Mutational analysis of a minibinder against a DUF2846 domain-containing protein

The target was a DUF2846 domain-containing protein from Pseudomonadota, and the starting design was a 90-residue minibinder. All structures and effects on binding were computed, not measured.

Target sequence: MKELDMSNIPRRAALLGLAGFAVLGAGCMTKPLRPANADGTYCYRIGKSYRPKLTCTPGAIPSAQAEAQARDFGGVGDRVTVYLVRKRWGDTGFVIPVSTPGVQTVDTVPETFARLRLAPGAHVLTATWPEGTTSLEVSGKAGDVLVVEVIGQIWAWGSKYRLEPGTIDDARERTRNLRLVADVG

Starting sequence: MEIIKAKAREYDENGKLLLRMVMELLKDDDDDDESIIIMYLYNDKDKLIMKQKVDADGYIEVEGGFPEDYREIAKEMYIDLWDEVMKYIR

Predicted structure:
């Protein structure tokens, strides 16, 4: 039986500095960030080496400093902070705009996250892709931090995206190795 | 290639099995860090009538297709199994 846990348990993590270093500690937290392009845009590369596809942000992404600070998932006292986390699995690789009235549209790319600062109260987030649209209402008080997952799903008959509430704990862990592609509001 | 999880759903009418769908989550042989999902659909004669492979990047390969008489039911079975299998993918 193959080890189902070969990718998750740092079997000799207590020996970080020595012979077990390459075998231990290899979890999702050690995966390097994919670099931004020289022009400041970010491209997610999908597909196999023999048929790669790039899905790129339309413009420059936020600074490394903003990205590092955003990974704290902190709120600000007079706003609702909404994090968009774009998942990857089964994703068709489109740039997926997510919009709400009065805020610059966020163009999401697979395996990335974004931060929106909104007024307190209710907002409708709308994601759009070539075959359709979907919406999710979110609401919060001043200082609240909310997570919304952008989830692609491919089927034999087409593709669909969903917006779903997420948790801060899961989002914080997932985004440790992801790029921040927008910081608006 | 190794199967990590497999789930199945059946549809029957009046005690007669009409469709059986199996969805498997596997590690991709071409990319050790990637997984794939393979769906198999069988008719009432246990004949494979559709096979679909999807990788993490959304590349899809399909052989066959959903039977027209049961297309919407097959779609529901697929979505239910997908949701179950996705619990094992972060």
């Amino acid at each position: 039986m193959k080890e189902l846990d070969m990718s998750n348990i740092p079997r000799r993590a207590a020996l970080l500095g020595l012979a077990g270093f390459a075998v231990l500690g290899a979890g999702c937290m050690t995966k390097p960030l994919r670099p931004a392009n020289a022009d400041g845009t970010y491209c997610y590369r999908i597909g196999k080496s023999y048929r790669p596809k790039l899905t790129c942000t339309p413009g420059a992404i936020p600074s490394a400093q903003a990205e590092a600070q955003a990974r704290d998932f902190g709120g600000v006292g007079d706003r609702v902070t909404v994090y968009l986390v774009r998942k990857r699995w089964g994703d068709t690789g489109f740039v997926i705009p997510v919009s709400t009235p009065g805020v610059q549209t966020v163009d999401t790319v697979p395996e990335t996250f974004a931060r929106l600062r909104l007024a307190p109260g209710a907002h409708v987030l709308t994601a759009t892709w070539p075959e359709g649209t979907t919406s999710l209402e979110v609401s919060g008080k001043a200082g609240d931090v909310l997570v919304v997952e952008v989830i692609g799903q491919i089927w034999a008959w087409g593709s669909k995206y969903r917006l779903e509430p997420g948790t801060i704990d899961d989002a914080r862990e997932r985004t440790r190795n992801l790029r921040l592609v927008a910081d608006v509001g | 290639m190794e199967i990590i999880k497999a789930k199945a759903r059946e549809y029957d009418e009046n005690g007669k099995l009409l469709l059986r769908m199996v969805m498997e989550l596997l590690k991709d042989d071409d990319d050790d860090d990637e997984s794939i999902i393979i769906m198999y659909l069988y008719n009432d004669k246990d004949k494979l009538i559709m096979k679909q492979k999807v990788d993490a990047d959304g590349y899809i390969e399909v052989e066959g297709g959903f039977p027209e008489d049961y297309r919407e039911i097959a779609k529901e079975m697929y979505i239910d199994l997908w949701d179950e299998v996705m619990k094992y993918i972060r």

The binder lay across two exposed parts of the target. Its I37, V54, A56, W82, M86 and I89 gathered around target W89, while its I60, V62, F66, K75, Y78 and I79 covered the target segment from I154 to W157. At the margins, binder D57 hydrogen-bonded to target Y44, and binder R90 formed salt bridges with target D170 and E173. Each design was made from, and compared with, the best so far, termed the working design.

1. K16E with I79E was predicted to leave binding essentially unchanged, and neither was kept. Binder position 16 had no lasting target contact in either form. E79 still lay against target W155 and added a salt bridge to target K160, a gain perhaps offset by lost contacts elsewhere.

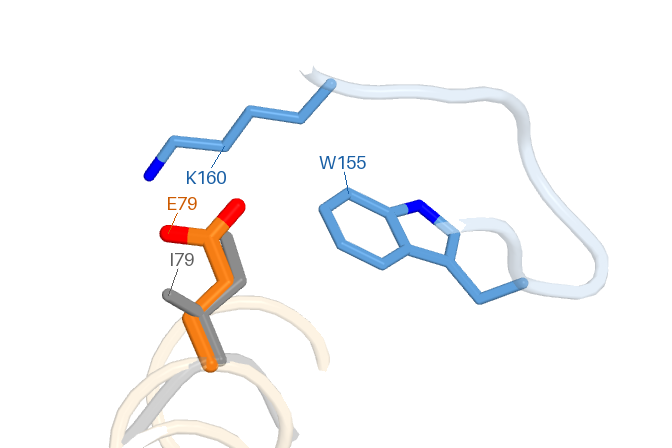
Binder I79E beside target W155 and K160, with the old side chain in gray, the new in orange and target residues in blue. In every panel, a dashed line is a polar contact in that particular model; a bond that most other predictions lack is treated as absent in the text.

2. A56V, Y59Q and R90M together were predicted to weaken binding. No reliable pose emerged, so explanations are tentative. Methionine could not reproduce the salt bridges of binder R90, and valine may have crowded the loop where binder A56 met target W89 and G90. Binder Y59 had rested on target R51.

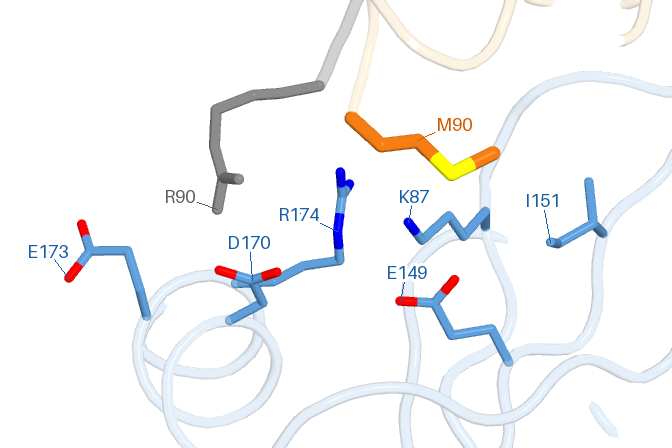
Binder R90M, with target residues including D170, E173 and R174.

3. The combination of E2Q, I36L and D83E made no appreciable difference to predicted binding and was set aside. These conservative mutations lay at the fringe, where binder Q2 grazed target R11, L36 grazed target W89, and E83 gave up a faint contact with target R162.

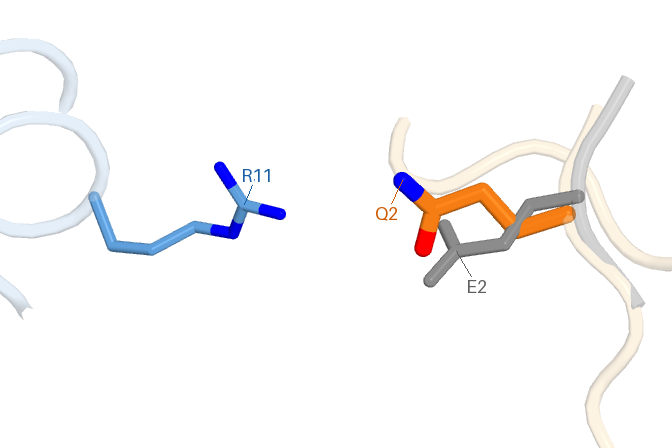
Binder E2Q near target R11.

4. Q52M, Y78K and M86W were predicted to weaken binding, and the binder could not be placed with confidence. The side chains of binder Q52 and Y78 had hydrogen-bonded to the target backbone at A156 and I154, respectively. Losing these bonds, or forcing a larger residue against target W89 at binder position 86, could each have contributed.

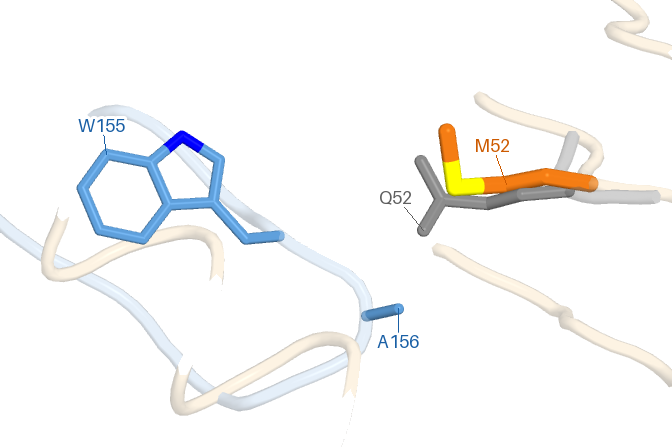
Binder Q52M, overlaid on the earlier pose, with target W155 and A156.

5. With S35I, I36M and A56V, predicted binding weakened. The pose was again uncertain. Isoleucine removed the hydroxyl through which binder S35 had bonded to target W89, whereas binder I36 had been peripheral. A56V had now appeared in two poorly placed designs, suggesting limited room there, although it was never tested alone.

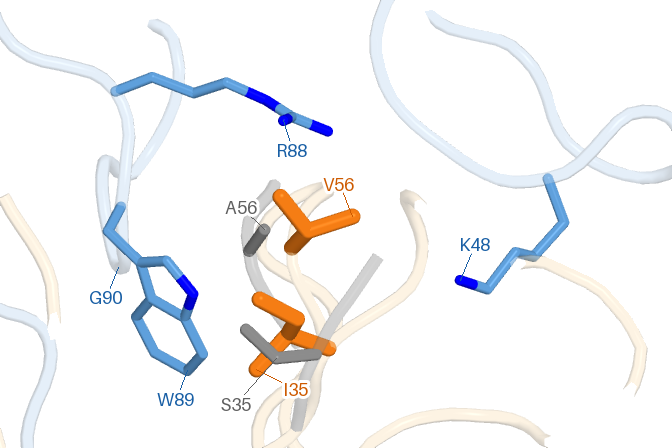
Binder A56V and S35I, overlaid on the earlier pose, with target K48, R88, W89 and G90.

6. E34R, I37M and K75D were predicted to strengthen binding greatly, and this became the working design. Binder K75 had only rested on target W157, but in a shifted pose D75 hydrogen-bonded to both W155 and W157, plausibly because a carboxylate accepts bonds from indole NH groups. Binder M37 kept the contact with target W89, and R34 gave up the salt bridge to target R88, while binder D33 gained one with target K87. No mutation could be credited separately.

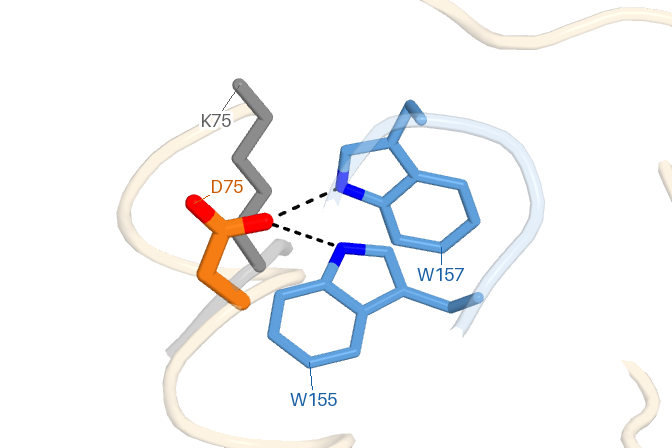
Binder K75D with target W155 and W157.

7. D55G with D75L was predicted to weaken binding and was discarded. Binder position 55 only brushed target W89 and G90, before and after. Binder L75 still touched target W155 but could not hydrogen-bond to the tryptophans, and the pose moved, suggesting that nonpolar contact was no substitute.

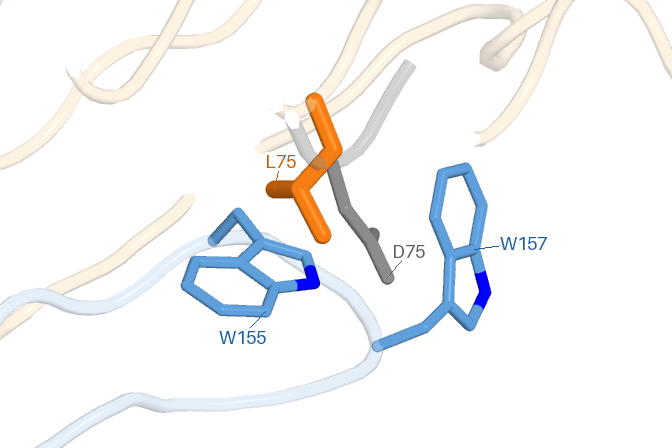
Binder D75L with target W155 and W157.

8. For L26I, S35D and F66Y, the prediction was weaker binding. Binder position 26 remained off the interface, D35 stayed against target W89, and Y66 stayed against target W157. These contacts did not explain the decline, although the pose shifted and binder M39 lost touch with target W157.

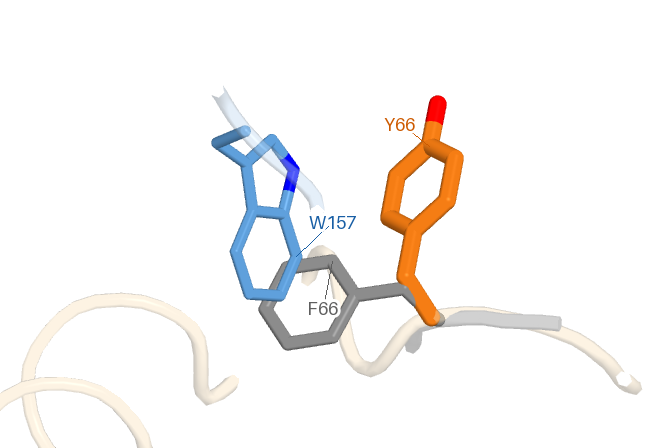
Binder F66Y with target W157.

9. R9Y and I79Q left predicted binding about level and were not retained. Binder Y9 settled against target E3. Binder Q79 exchanged contact with target W155 for a hydrogen bond to target K160 and contact with R162. As with glutamate earlier, this position appeared to tolerate a polar residue.

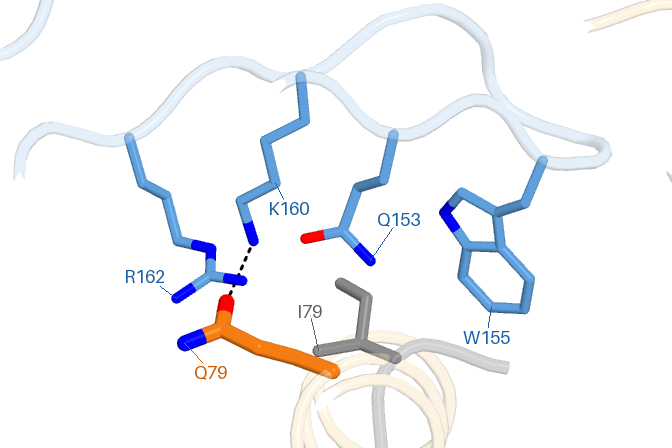
Binder I79Q with target Q153, W155, K160 and R162.

10. I4T with Y78R was predicted to weaken binding sharply. Binder position 4 stayed marginal. Binder R78 reached target Q153, W155, W157 and K160, but lacked the tyrosine's packing and backbone hydrogen bond at target I154, and binder D75 lost its bond to W155. The new contacts apparently could not replace that fit.

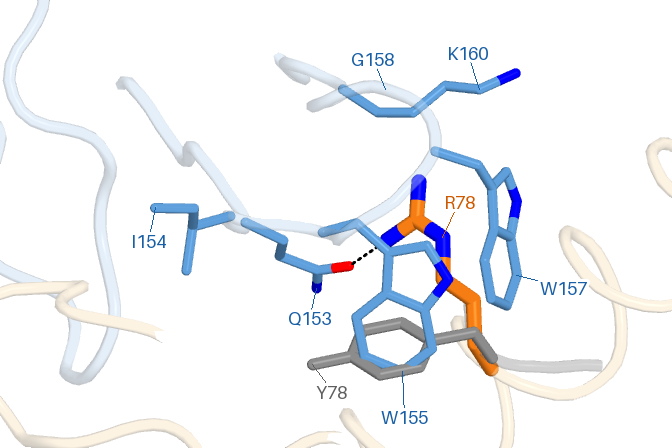
Binder Y78R with target residues including Q153, I154, W155, W157 and K160.

11. E2T, Y59T and W82L brought a large predicted weakening of binding. Binder positions 2 and 59 had made only glancing contacts. Binder W82, however, had spanned target W89, G90 and Q153, whereas the smaller leucine reached only Q153. Loss of that broad ring was the likeliest cause, and the pose moved as well.

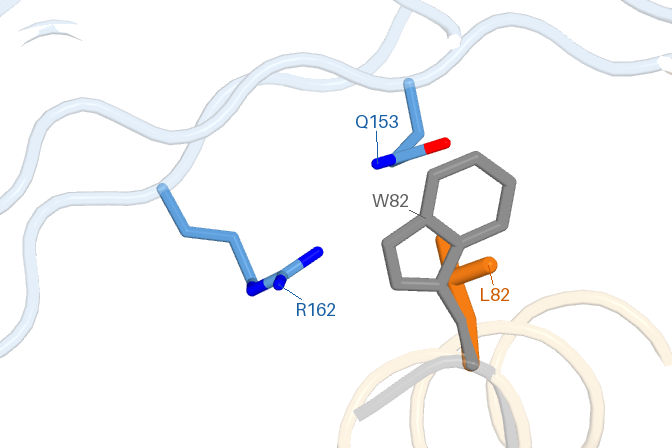
Binder W82L with target Q153 and R162.

12. D55I, R71N and E76A were predicted to weaken binding substantially. Binder positions 55 and 76 had contributed little direct contact. Binder R71 had lain along target W157 and hydrogen-bonded to its backbone, but in the shifted pose the shorter asparagine scarcely reached it, which may explain much of the loss.

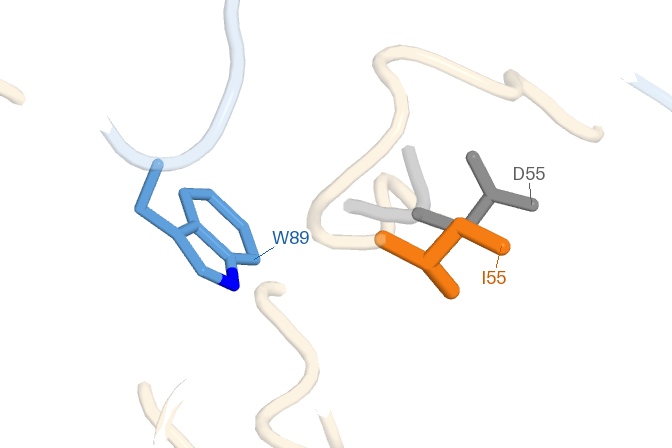
Binder D55I with target W89.

13. Combining I3Y with A74V was predicted to weaken binding. Binder I3 had paired backbone to backbone with target I9 and rested on R11, and the tyrosine kept neither contact. Binder V74 still met target W157, though its extra bulk could also have been unfavorable.

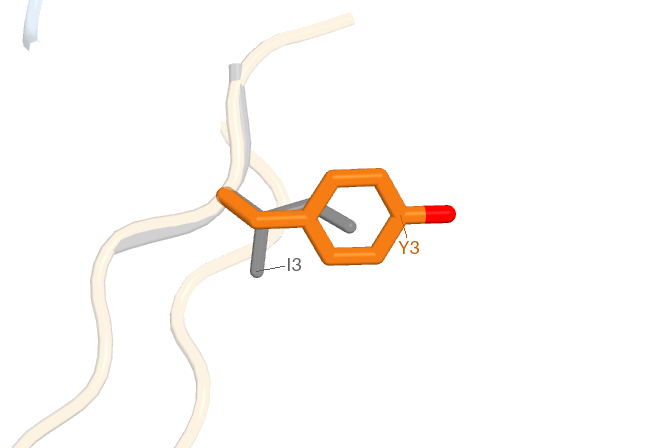
Binder I3Y, with no target residue close enough to be drawn.

14. Under E13D, D75K and W82K, predicted binding fell steeply. Binder position 13 stayed clear of the target. Restoring binder K75 removed the hydrogen bonds to target W155 and W157, while K82 lost target W89 and G90 as the pose shifted. Both changes echoed earlier losses at these positions, but their shares could not be separated.

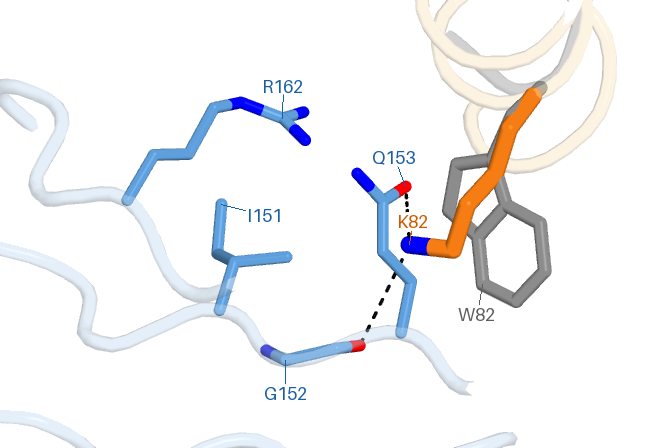
Binder W82K with target I151, G152, Q153 and R162.

15. D57L, I60K and R90D were predicted to weaken binding severely, with no dependable pose. Leucine could not keep the hydrogen bond from binder D57 to target Y44. Lysine put a charge where binder I60 had covered target I154, W155 and A156, and binder D90 would probably have been repelled by target D170.

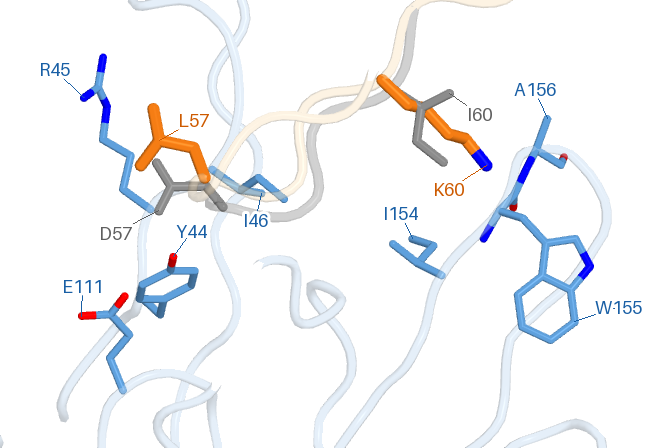
Binder D57L and I60K, overlaid on the earlier pose, with target residues including Y44, I46, I154, W155 and A156.

16. Y11L, I60Y and R90N were together predicted to weaken binding. The pose shifted, binder L11 lost the tyrosine's contact with target M1, and binder N90 could not form the salt bridge to target D170. Binder Y60 retained only target I154, suggesting that the ring fitted less well than isoleucine.

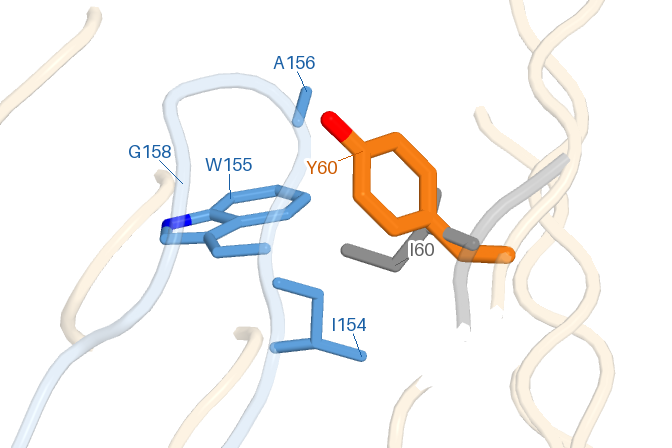
Binder I60Y with target I154, W155, A156 and G158.

17. A8K with V54I was predicted to strengthen binding greatly, and both were kept. Binder K8 only skimmed target L4. Binder I54, a methylene larger than valine, held target W89 and also reached I154, plausibly filling space between the two hydrophobic patches. Binder R90 also gained a salt bridge with target E173, and neither mutation was tested alone.

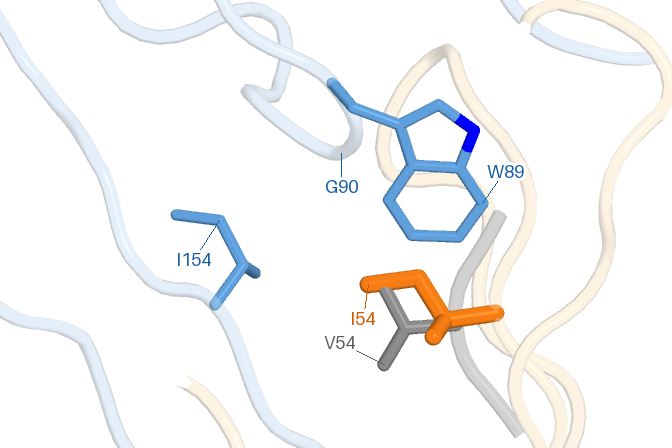
Binder V54I with target W89, G90 and I154.

Design 17 was the best overall, carrying A8K, E34R, I37M, V54I and K75D. Its interface was modelled with confidence, and it was predicted to bind far more strongly than the starting design.

Final sequence: MEIIKAKKREYDENGKLLLRMVMELLKDDDDDDRSIMIMYLYNDKDKLIMKQKIDADGYIEVEGGFPEDYREIADEMYIDLWDEVMKYIR

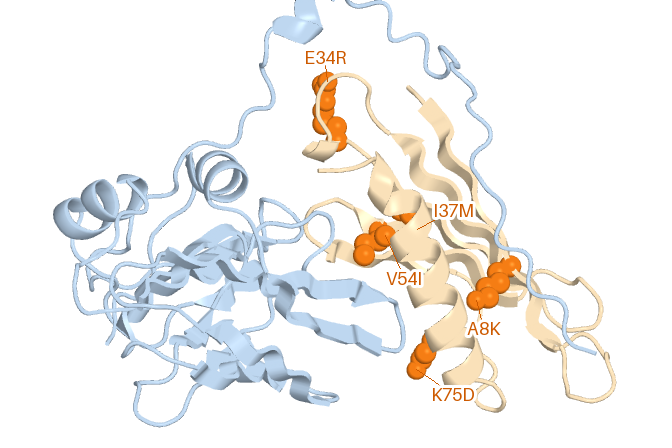
The final complex, with the target in pale blue, the binder in pale orange and the mutated side chains as orange spheres.

The predictions favored a binder that enclosed target W89 and the I154 to W157 segment together, although the role of each position was inferred from combined mutations. Around target W89, they favored nonpolar side chains at binder positions 37 and 86, tryptophan at 82, a small alanine at 56, and isoleucine at 54 reaching across to I154. Along the second patch, they favored isoleucine at binder position 60 and side chains combining fit with hydrogen bonding: Q52, R71 and Y78 to the target backbone, and D75 to the two tryptophans. Binder D57 beside target Y44 and binder R90 beside target E173 held the edges, while binder position 79 tolerated polar residues.

The predictions argued against adding bulk at binder position 56, changing the size or adding charge at 60, shortening R71, and putting leucine or lysine at 75. They also disfavored replacing the rings at 78 and 82, or removing the positive charge at 90.